Target, a DNA helicase DnaB-like N-terminal domain-containing protein from Mycoplasmatota: MAKVLPYHREAEQSVLGIIFLDPKEIVSVIDQLNQEDFFEQGHGLIFSAMKDLFQENLKIDYASVAARLEQTQNLERAGGKKYLFQLA

Starting nanobody, numbered sequentially along the chain: QVQLQESGGGLVQAGGSLRLSCKASGITGDPRYLTWYRQAPGKERELVALIIGGRAALTVDSVKGRFTISRDNVQNTVYLEMNNLKPEDTAVYYCNALYEVDLRDYWGQGTQVTVSS

A model of the two together, with the target as the first chain:
């Protein structure tokens, strides 16, 4: 069970949302933040997908992140397509 | 026990600037998240800026280019520089921190910012 208060959820959502809005922002956090640093498992999975896409020189957006999460069978654990779209 | 204390709020005319401070006391250690939120009367609290890990500072679109979050590690103080203030920035501003040592959220009491037209 996660040991965090609800407000960490908002901070984590904001990090992911900022990257969706401007994918270049991942450069400023990629060396500072790992999947394990997210208290919400789903947020960590989304960030890991973004990091993988970045390292592979692929576009980071709703469609590519959703596809990557589906390929790794993590889409539902990440909150599903609806939740992912709301973050974007 | 960590305690956070905001200061620097006040009344300012539109277009003006303020710098908010959030000083941490107690056993702080390394922070994971350092965040500024604001809450206007009758509205839900919203995040405005954060620092993740050691140095990654991010701001939300509504204040991008106008607000800057920064940290002084020696003074254990987080700042929010607010420039080109608008009446819609009027709110109580809260700092929030999560520390690696105990993985708990800490909140300040809030500081009022009022921007007159």

All structures and binding outcomes here are computed predictions, not measurements.

## Variant 1: R32Y/T59V/D105R

R32Y/T59V/D105R, spanning all three CDRs, is inferior by the score to the starting nanobody. Neither sequence has a reliable pose, so contacts cannot explain the difference. The starting sequence remains the template.

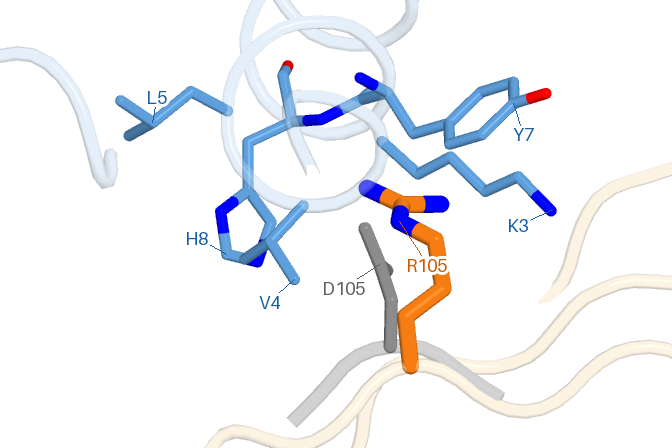
D105R near target Leu5, Tyr7 and His8, with the old side chain gray, the new one orange and target residues blue. In every panel, a dashed line is a polar contact in that particular model; the text goes by what most predictions agree on, which may be fewer bonds.

## Variant 2: L98A

L98A in CDR3 is superior by the score and becomes the template. The complex with Leu98 is uncertain, whereas Ala98 rests against target His8 in a defined pose. Leucine's shape may fit poorly beside that ring.

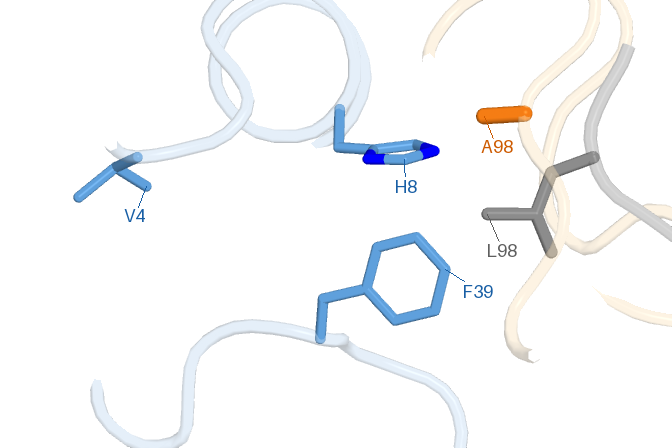
L98A with target Val4, His8 and Phe39.

## Variant 3: I52Y/T59N/L103F

I52Y/T59N/L103F scores as inferior and has no dependable pose. In the template, CDR2 Ile52 sits against target Val15, Leu33 and Phe38, while binder Thr59 and Leu103 make only glancing contacts. Tyrosine may crowd that hydrophobic patch, though its effect is not isolated.

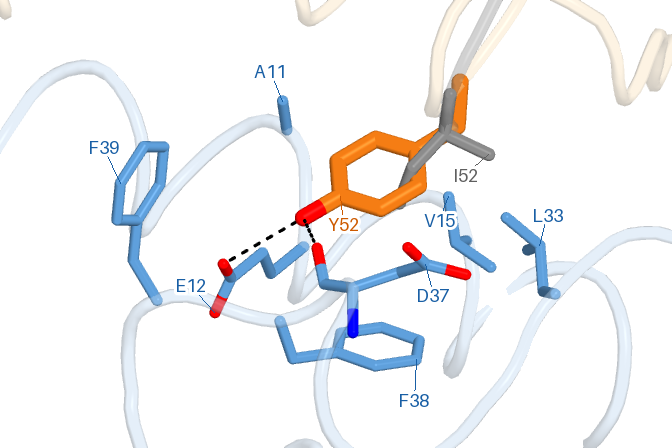
I52Y with target Val15, Leu33 and Phe38.

## Variant 4: G53R/A98I/L103E

With G53R/A98I/L103E, the design is far superior by the score, and all three substitutions enter the template. CDR2 Gly53 only grazes target Leu33, but Arg53 forms a salt bridge with target Asp37 and a hydrogen bond to the backbone of target Gln32. Ile98 keeps target His8 and adds Phe39. Glu103 gives up leucine's faint contacts with target Leu5 and His8.

Elsewhere, binder Asp61 gains target Leu21, while binder Tyr33 and Ala56 lose target His8 and Leu33, respectively. The charge pair and added nonpolar contact are both plausible contributors, but the credit cannot be divided.

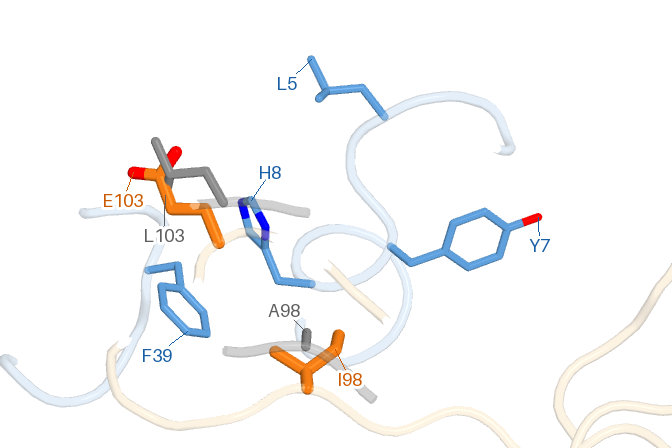
L103E and A98I with target Leu5, His8 and Phe39.

## Variant 5: Y33R/L50F/I98P

Y33R/L50F/I98P is far inferior by the score, with no reliable pose. It replaces CDR1 Tyr33, which lies against target Ala11, Glu12 and Phe39 and hydrogen-bonds to Glu12. It also enlarges CDR2 Leu50 beside target Val15 and puts a backbone-restricting proline beside target His8. Any of these could disrupt the fit.

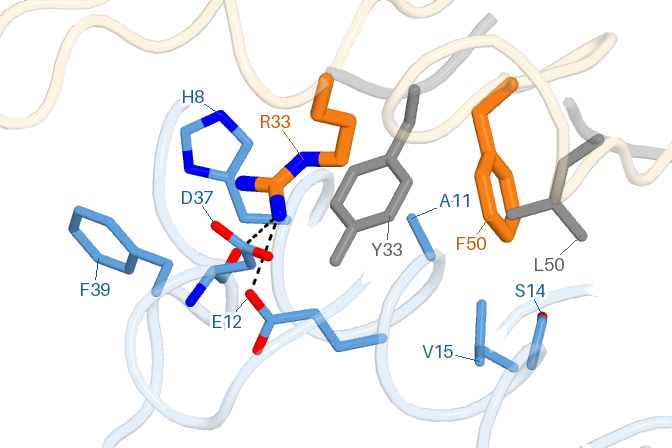
Y33R and L50F with target Ala11, Glu12, Val15 and Phe39.

## Variant 6: L50A/Y99K/D105S

The score rates L50A/Y99K/D105S far inferior, and the pose becomes uncertain. Template Leu50 covers target Val15, whereas CDR3 Tyr99 and Asp105 merely brush target Phe39 and Tyr7, respectively. Lost hydrophobic bulk at position 50 is one possible cause.

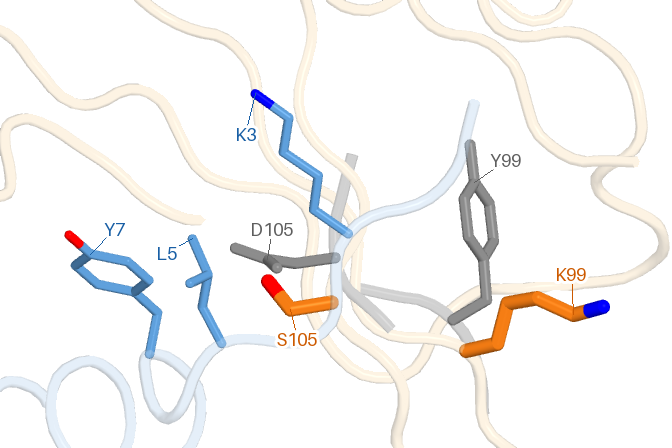
D105S and Y99K with target Lys3, Leu5 and Tyr7.

## Variant 7: L58F

L58F in CDR2 is far inferior by the score. Leu58 nestles among target Val15, Ile18, Glu25 and Val29, and Phe58 keeps all but Val15. This site appears to select for shape as well as hydrophobicity, with a flat ring fitting less well than leucine.

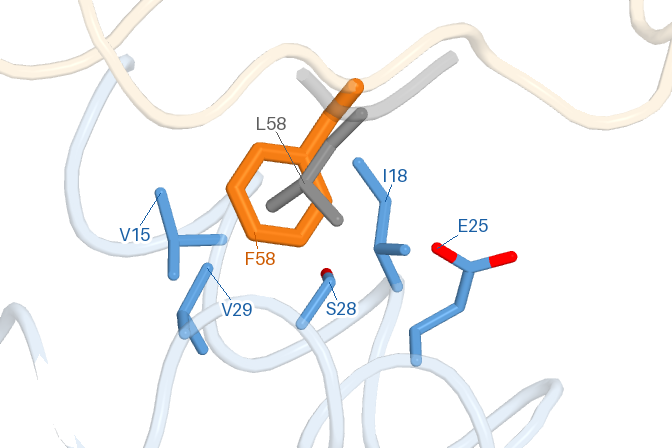
L58F with target Val15, Ile18, Glu25 and Val29.

## Variant 8: A56N

A56N, also in CDR2, scores as far inferior. Ala56 lies against target Gln32, and with asparagine no reliable pose remains. The close approach to this target helix may leave little room for a larger, polar side chain.

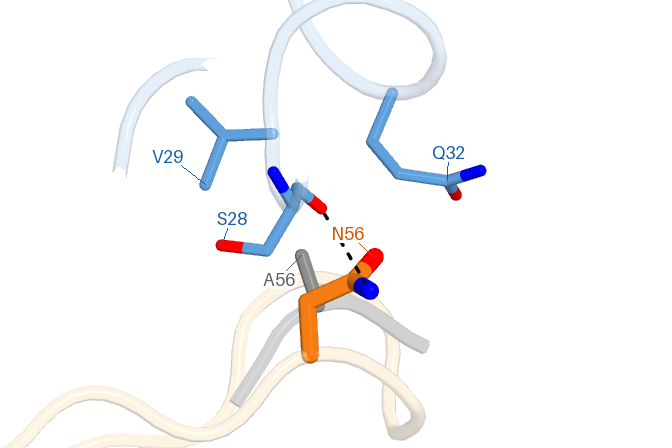
A56N with target Ser28, Val29 and Gln32.

## Variant 9: D105N

By the score, D105N is inferior. Asp105 skims target Tyr7, while neutral Asn105 contacts both Tyr7 and Leu5. However, framework Tyr37 loses target Tyr7, and binder Ile98 loses target Phe39. The local gain seems to come at the expense of packing elsewhere.

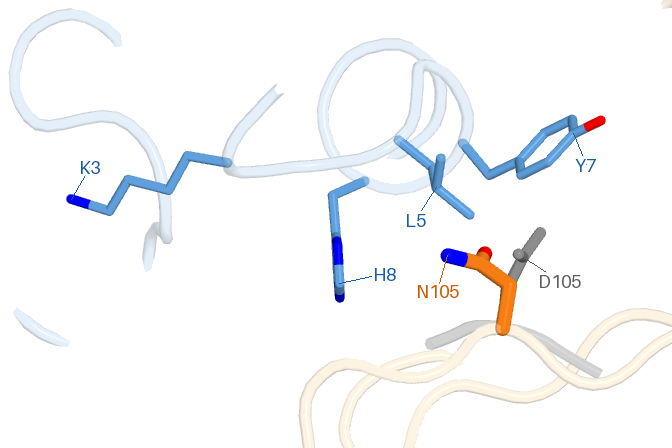
D105N with target Leu5 and Tyr7.

## Variant 10: L50G/I52Q/D105N

L50G/I52Q/D105N proves far inferior by the score and yields no dependable pose. Template Leu50 and Ile52 share target Val15, with Ile52 also reaching Val29 and Leu33. Removing one side chain and making the other polar probably leaves this patch poorly covered, although D105N is already unfavorable alone.

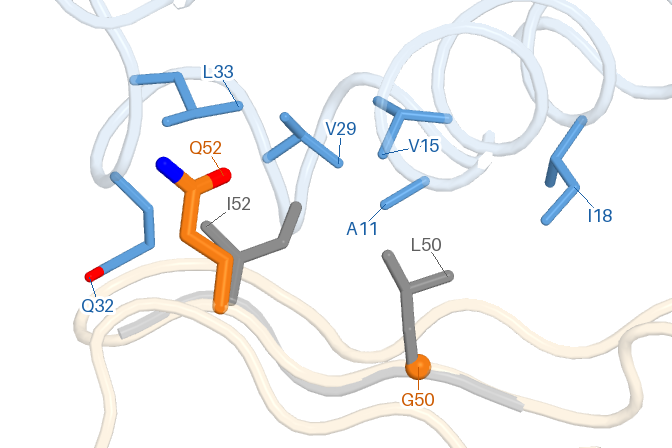
I52Q and L50G laid onto the template's pose, with target Val15, Val29 and Leu33.

## Variant 11: I98R

For I98R, the score is far inferior. Ile98 fits against target His8 and Phe39, while the arginine variant cannot be placed with confidence. A long, charged side chain seems ill suited to the space by these rings.

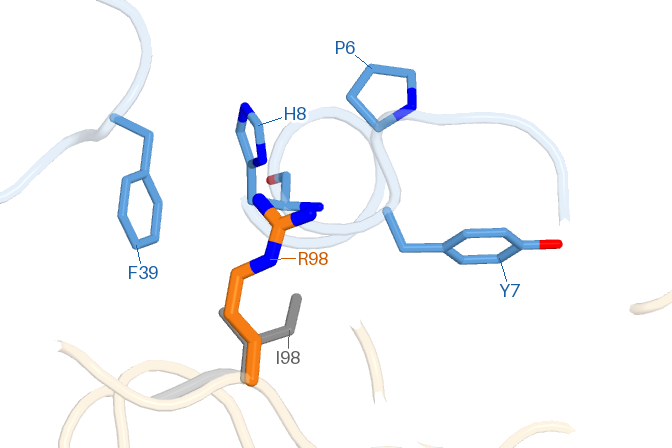
I98R laid onto the template's pose, with target His8 and Phe39.

## Variant 12: R104E

R104E in CDR3 is superior by the score and joins the template. Arg104 has no consistent target contact, and Glu104 only grazes target Leu5. Binder Arg32 and Tyr33 both lose target Phe39, so contacts do not explain the gain. The charge reversal might act through loop conformation or longer-range electrostatics.

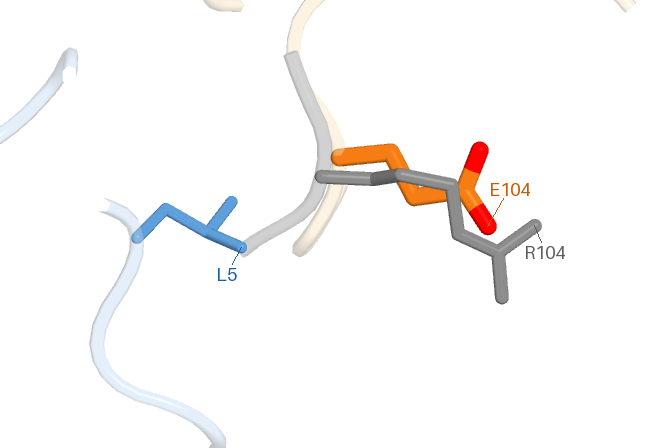
R104E with target Leu5.

## Variant 13: R55N/N96V/E104V

R55N/N96V/E104V comes out far inferior by the score. Asn55 retains only a trace of arginine's packing against target Gln32, and the valines at 96 and 104 lose light contacts with target Tyr7 and Leu5, respectively.

Framework Arg45 loses its salt bridge to target Glu10, and binder Ile52 and Ala56 lose target Gln32 and Ser28. Binder Tyr37 gains a hydrogen bond to target Glu10, and CDR3 finds new contacts with target Tyr7 and Phe39, but these apparently do not compensate.

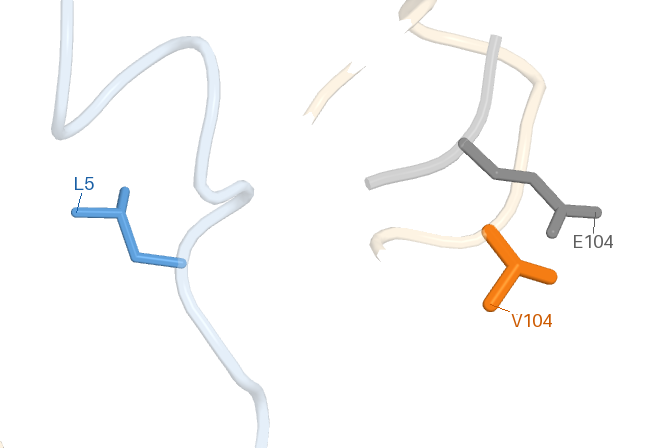
E104V with target Leu5.

## Variant 14: Y33F/R53K/R55K

Y33F/R53K/R55K is inferior by the score. Phe33 keeps target Ala11 and adds Glu12, and Lys55 still lies against target Gln32. Lys53 preserves the salt bridge to target Asp37 but loses the hydrogen bond to the Gln32 backbone.

Binder Ile52 also loses target Val29 and Gln32, binder Ala56 trades target Ser28 for Val29, and binder Arg32 regains target Phe39. Arginine's broad guanidinium group may bridge two partners better than lysine can, though R53K is not tested alone.

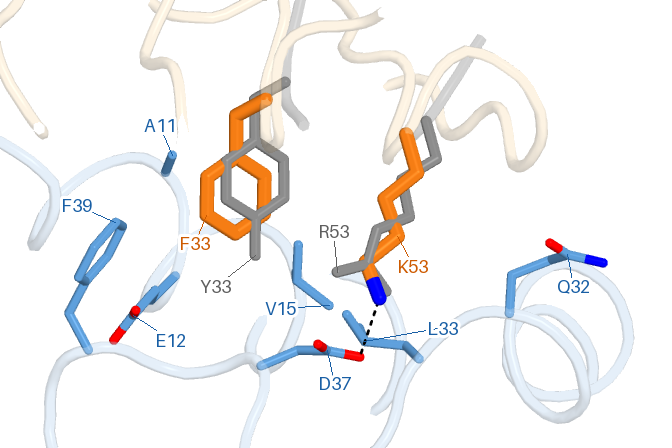
Y33F and R53K with target Ala11, Glu12, Gln32 and Asp37.

## Variant 15: R32K/Y33L/A56E

The score for R32K/Y33L/A56E is far inferior, and the pose is unresolved. In the template, Arg32 hydrogen-bonds to the backbone of target Asp37, Tyr33 covers target Ala11, and Ala56 meets target Ser28 and Gln32. Glutamate may crowd position 56, as asparagine seems to, but the CDR1 changes could also contribute.

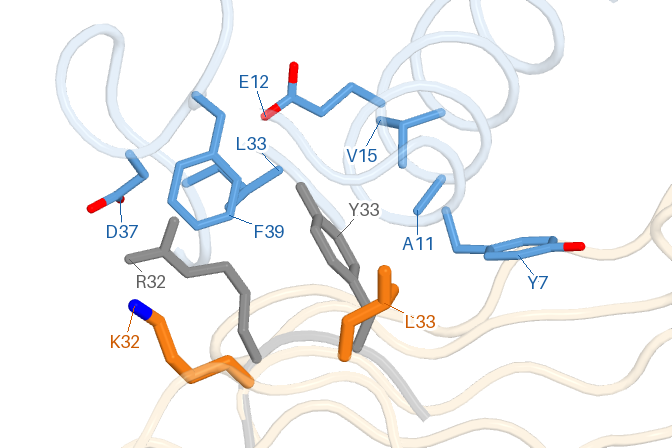
Y33L and R32K laid onto the template's pose, with target Ala11 and Asp37.

## Variant 16: R32H/L58I/I98R

R32H/L58I/I98R also scores as far inferior, with no reliable pose. It replaces the hydrogen-bonding Arg32 and moves the side-chain branch at position 58, beside target Val15, Ile18 and Val29. Because I98R is very unfavorable alone, little can be concluded about the other two substitutions.

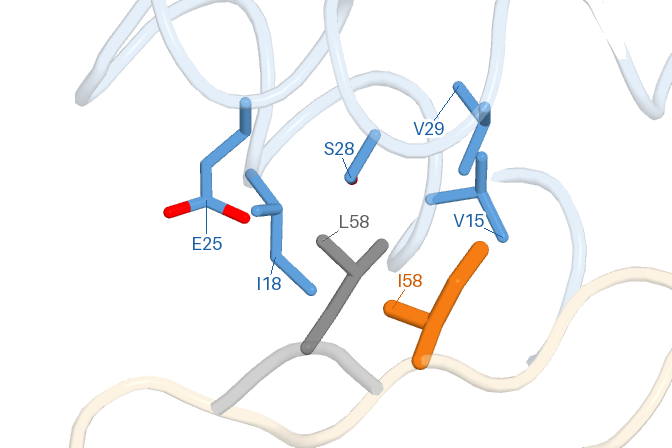
L58I with target Val15, Ile18, Glu25 and Val29.

## Variant 17: I98H

I98H is far inferior by the score. His98 still contacts target His8, but other contacts shift. Binder Ile52 and Arg53 lose their packing and hydrogen bond with target Gln32, and binder Ala56 loses target Ser28. Binder Ala56 gains target Val29 and a backbone hydrogen bond to Gln32, and binder Tyr33 hydrogen-bonds to target Glu12. A polar ring at position 98 may seat the whole nanobody less favorably.

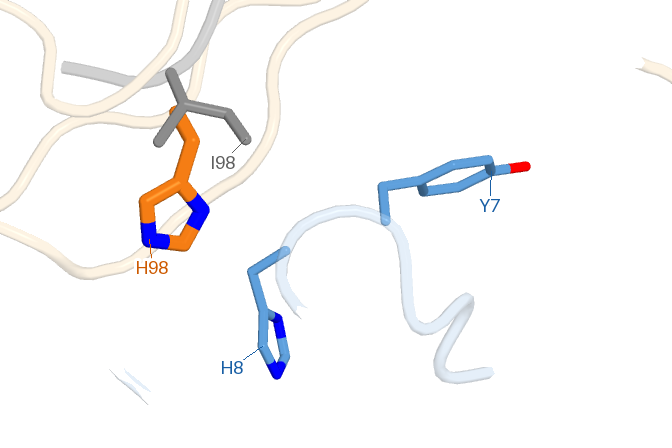
I98H with target Tyr7 and His8.

## Variant 18: L50G

L50G alone scores as far inferior and leaves no dependable pose. In this template, Leu50 only lightly touches target Ala11, Val15 and Ile18, so direct contacts hardly account for the loss. Leucine may also support the shape of CDR2, consistent with the poor results of variants carrying alanine or phenylalanine here.

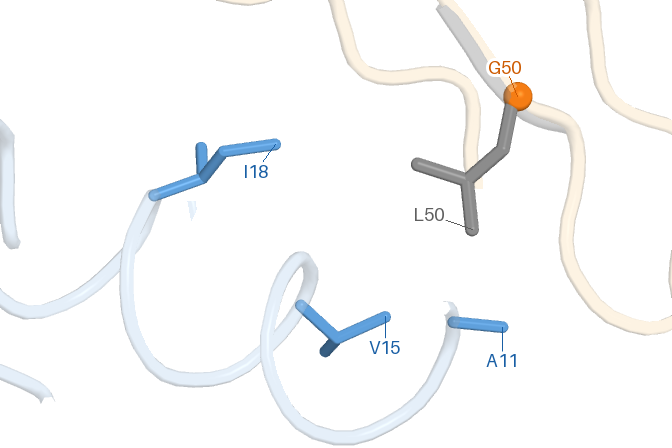
L50G laid onto the template's pose, with target Ala11, Val15 and Ile18.

## What the predictions favor

The best design is variant 12, which carries G53R/L98I/L103E/R104E relative to the start: QVQLQESGGGLVQAGGSLRLSCKASGITGDPRYLTWYRQAPGKERELVALIIRGRAALTVDSVKGRFTISRDNVQNTVYLEMNNLKPEDTAVYYCNAIYEVDEEDYWGQGTQVTVSS

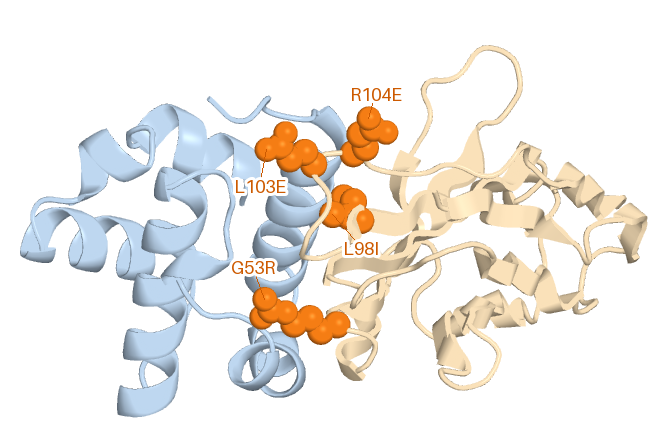
The final complex, with the target pale blue, the binder pale orange and side chains that differ from the start as orange spheres.

It is far superior to the start by the score, and its predicted interface is moderately confident.

The predictions favor aliphatic side chains over target Val15, Ile18, Val29 and Leu33, supplied by binder Ile52 and Leu58, with Leu50 alongside and a small Ala56 against target Ser28 and Gln32. Beside target His8, binder position 98 does best with alanine or, in the best design, isoleucine. Binder Tyr33 covers target Ala11, and framework Tyr37 and Trp107 meet target Tyr7.

Basic binder residues pair with the surrounding acids: Arg53 with target Asp37, and framework Arg45 and Lys64 with target Glu10 and Asp22/Glu25, respectively. Binder Arg32 and Arg53 also hydrogen-bond to the target backbone. The framework positions are untested, and glutamate is preferred to arginine at binder position 104 despite minimal contact.

The clearest things to avoid in the binder are glycine at 50, larger polar residues at 56, phenylalanine at 58, arginine or histidine at 98, and asparagine at 105.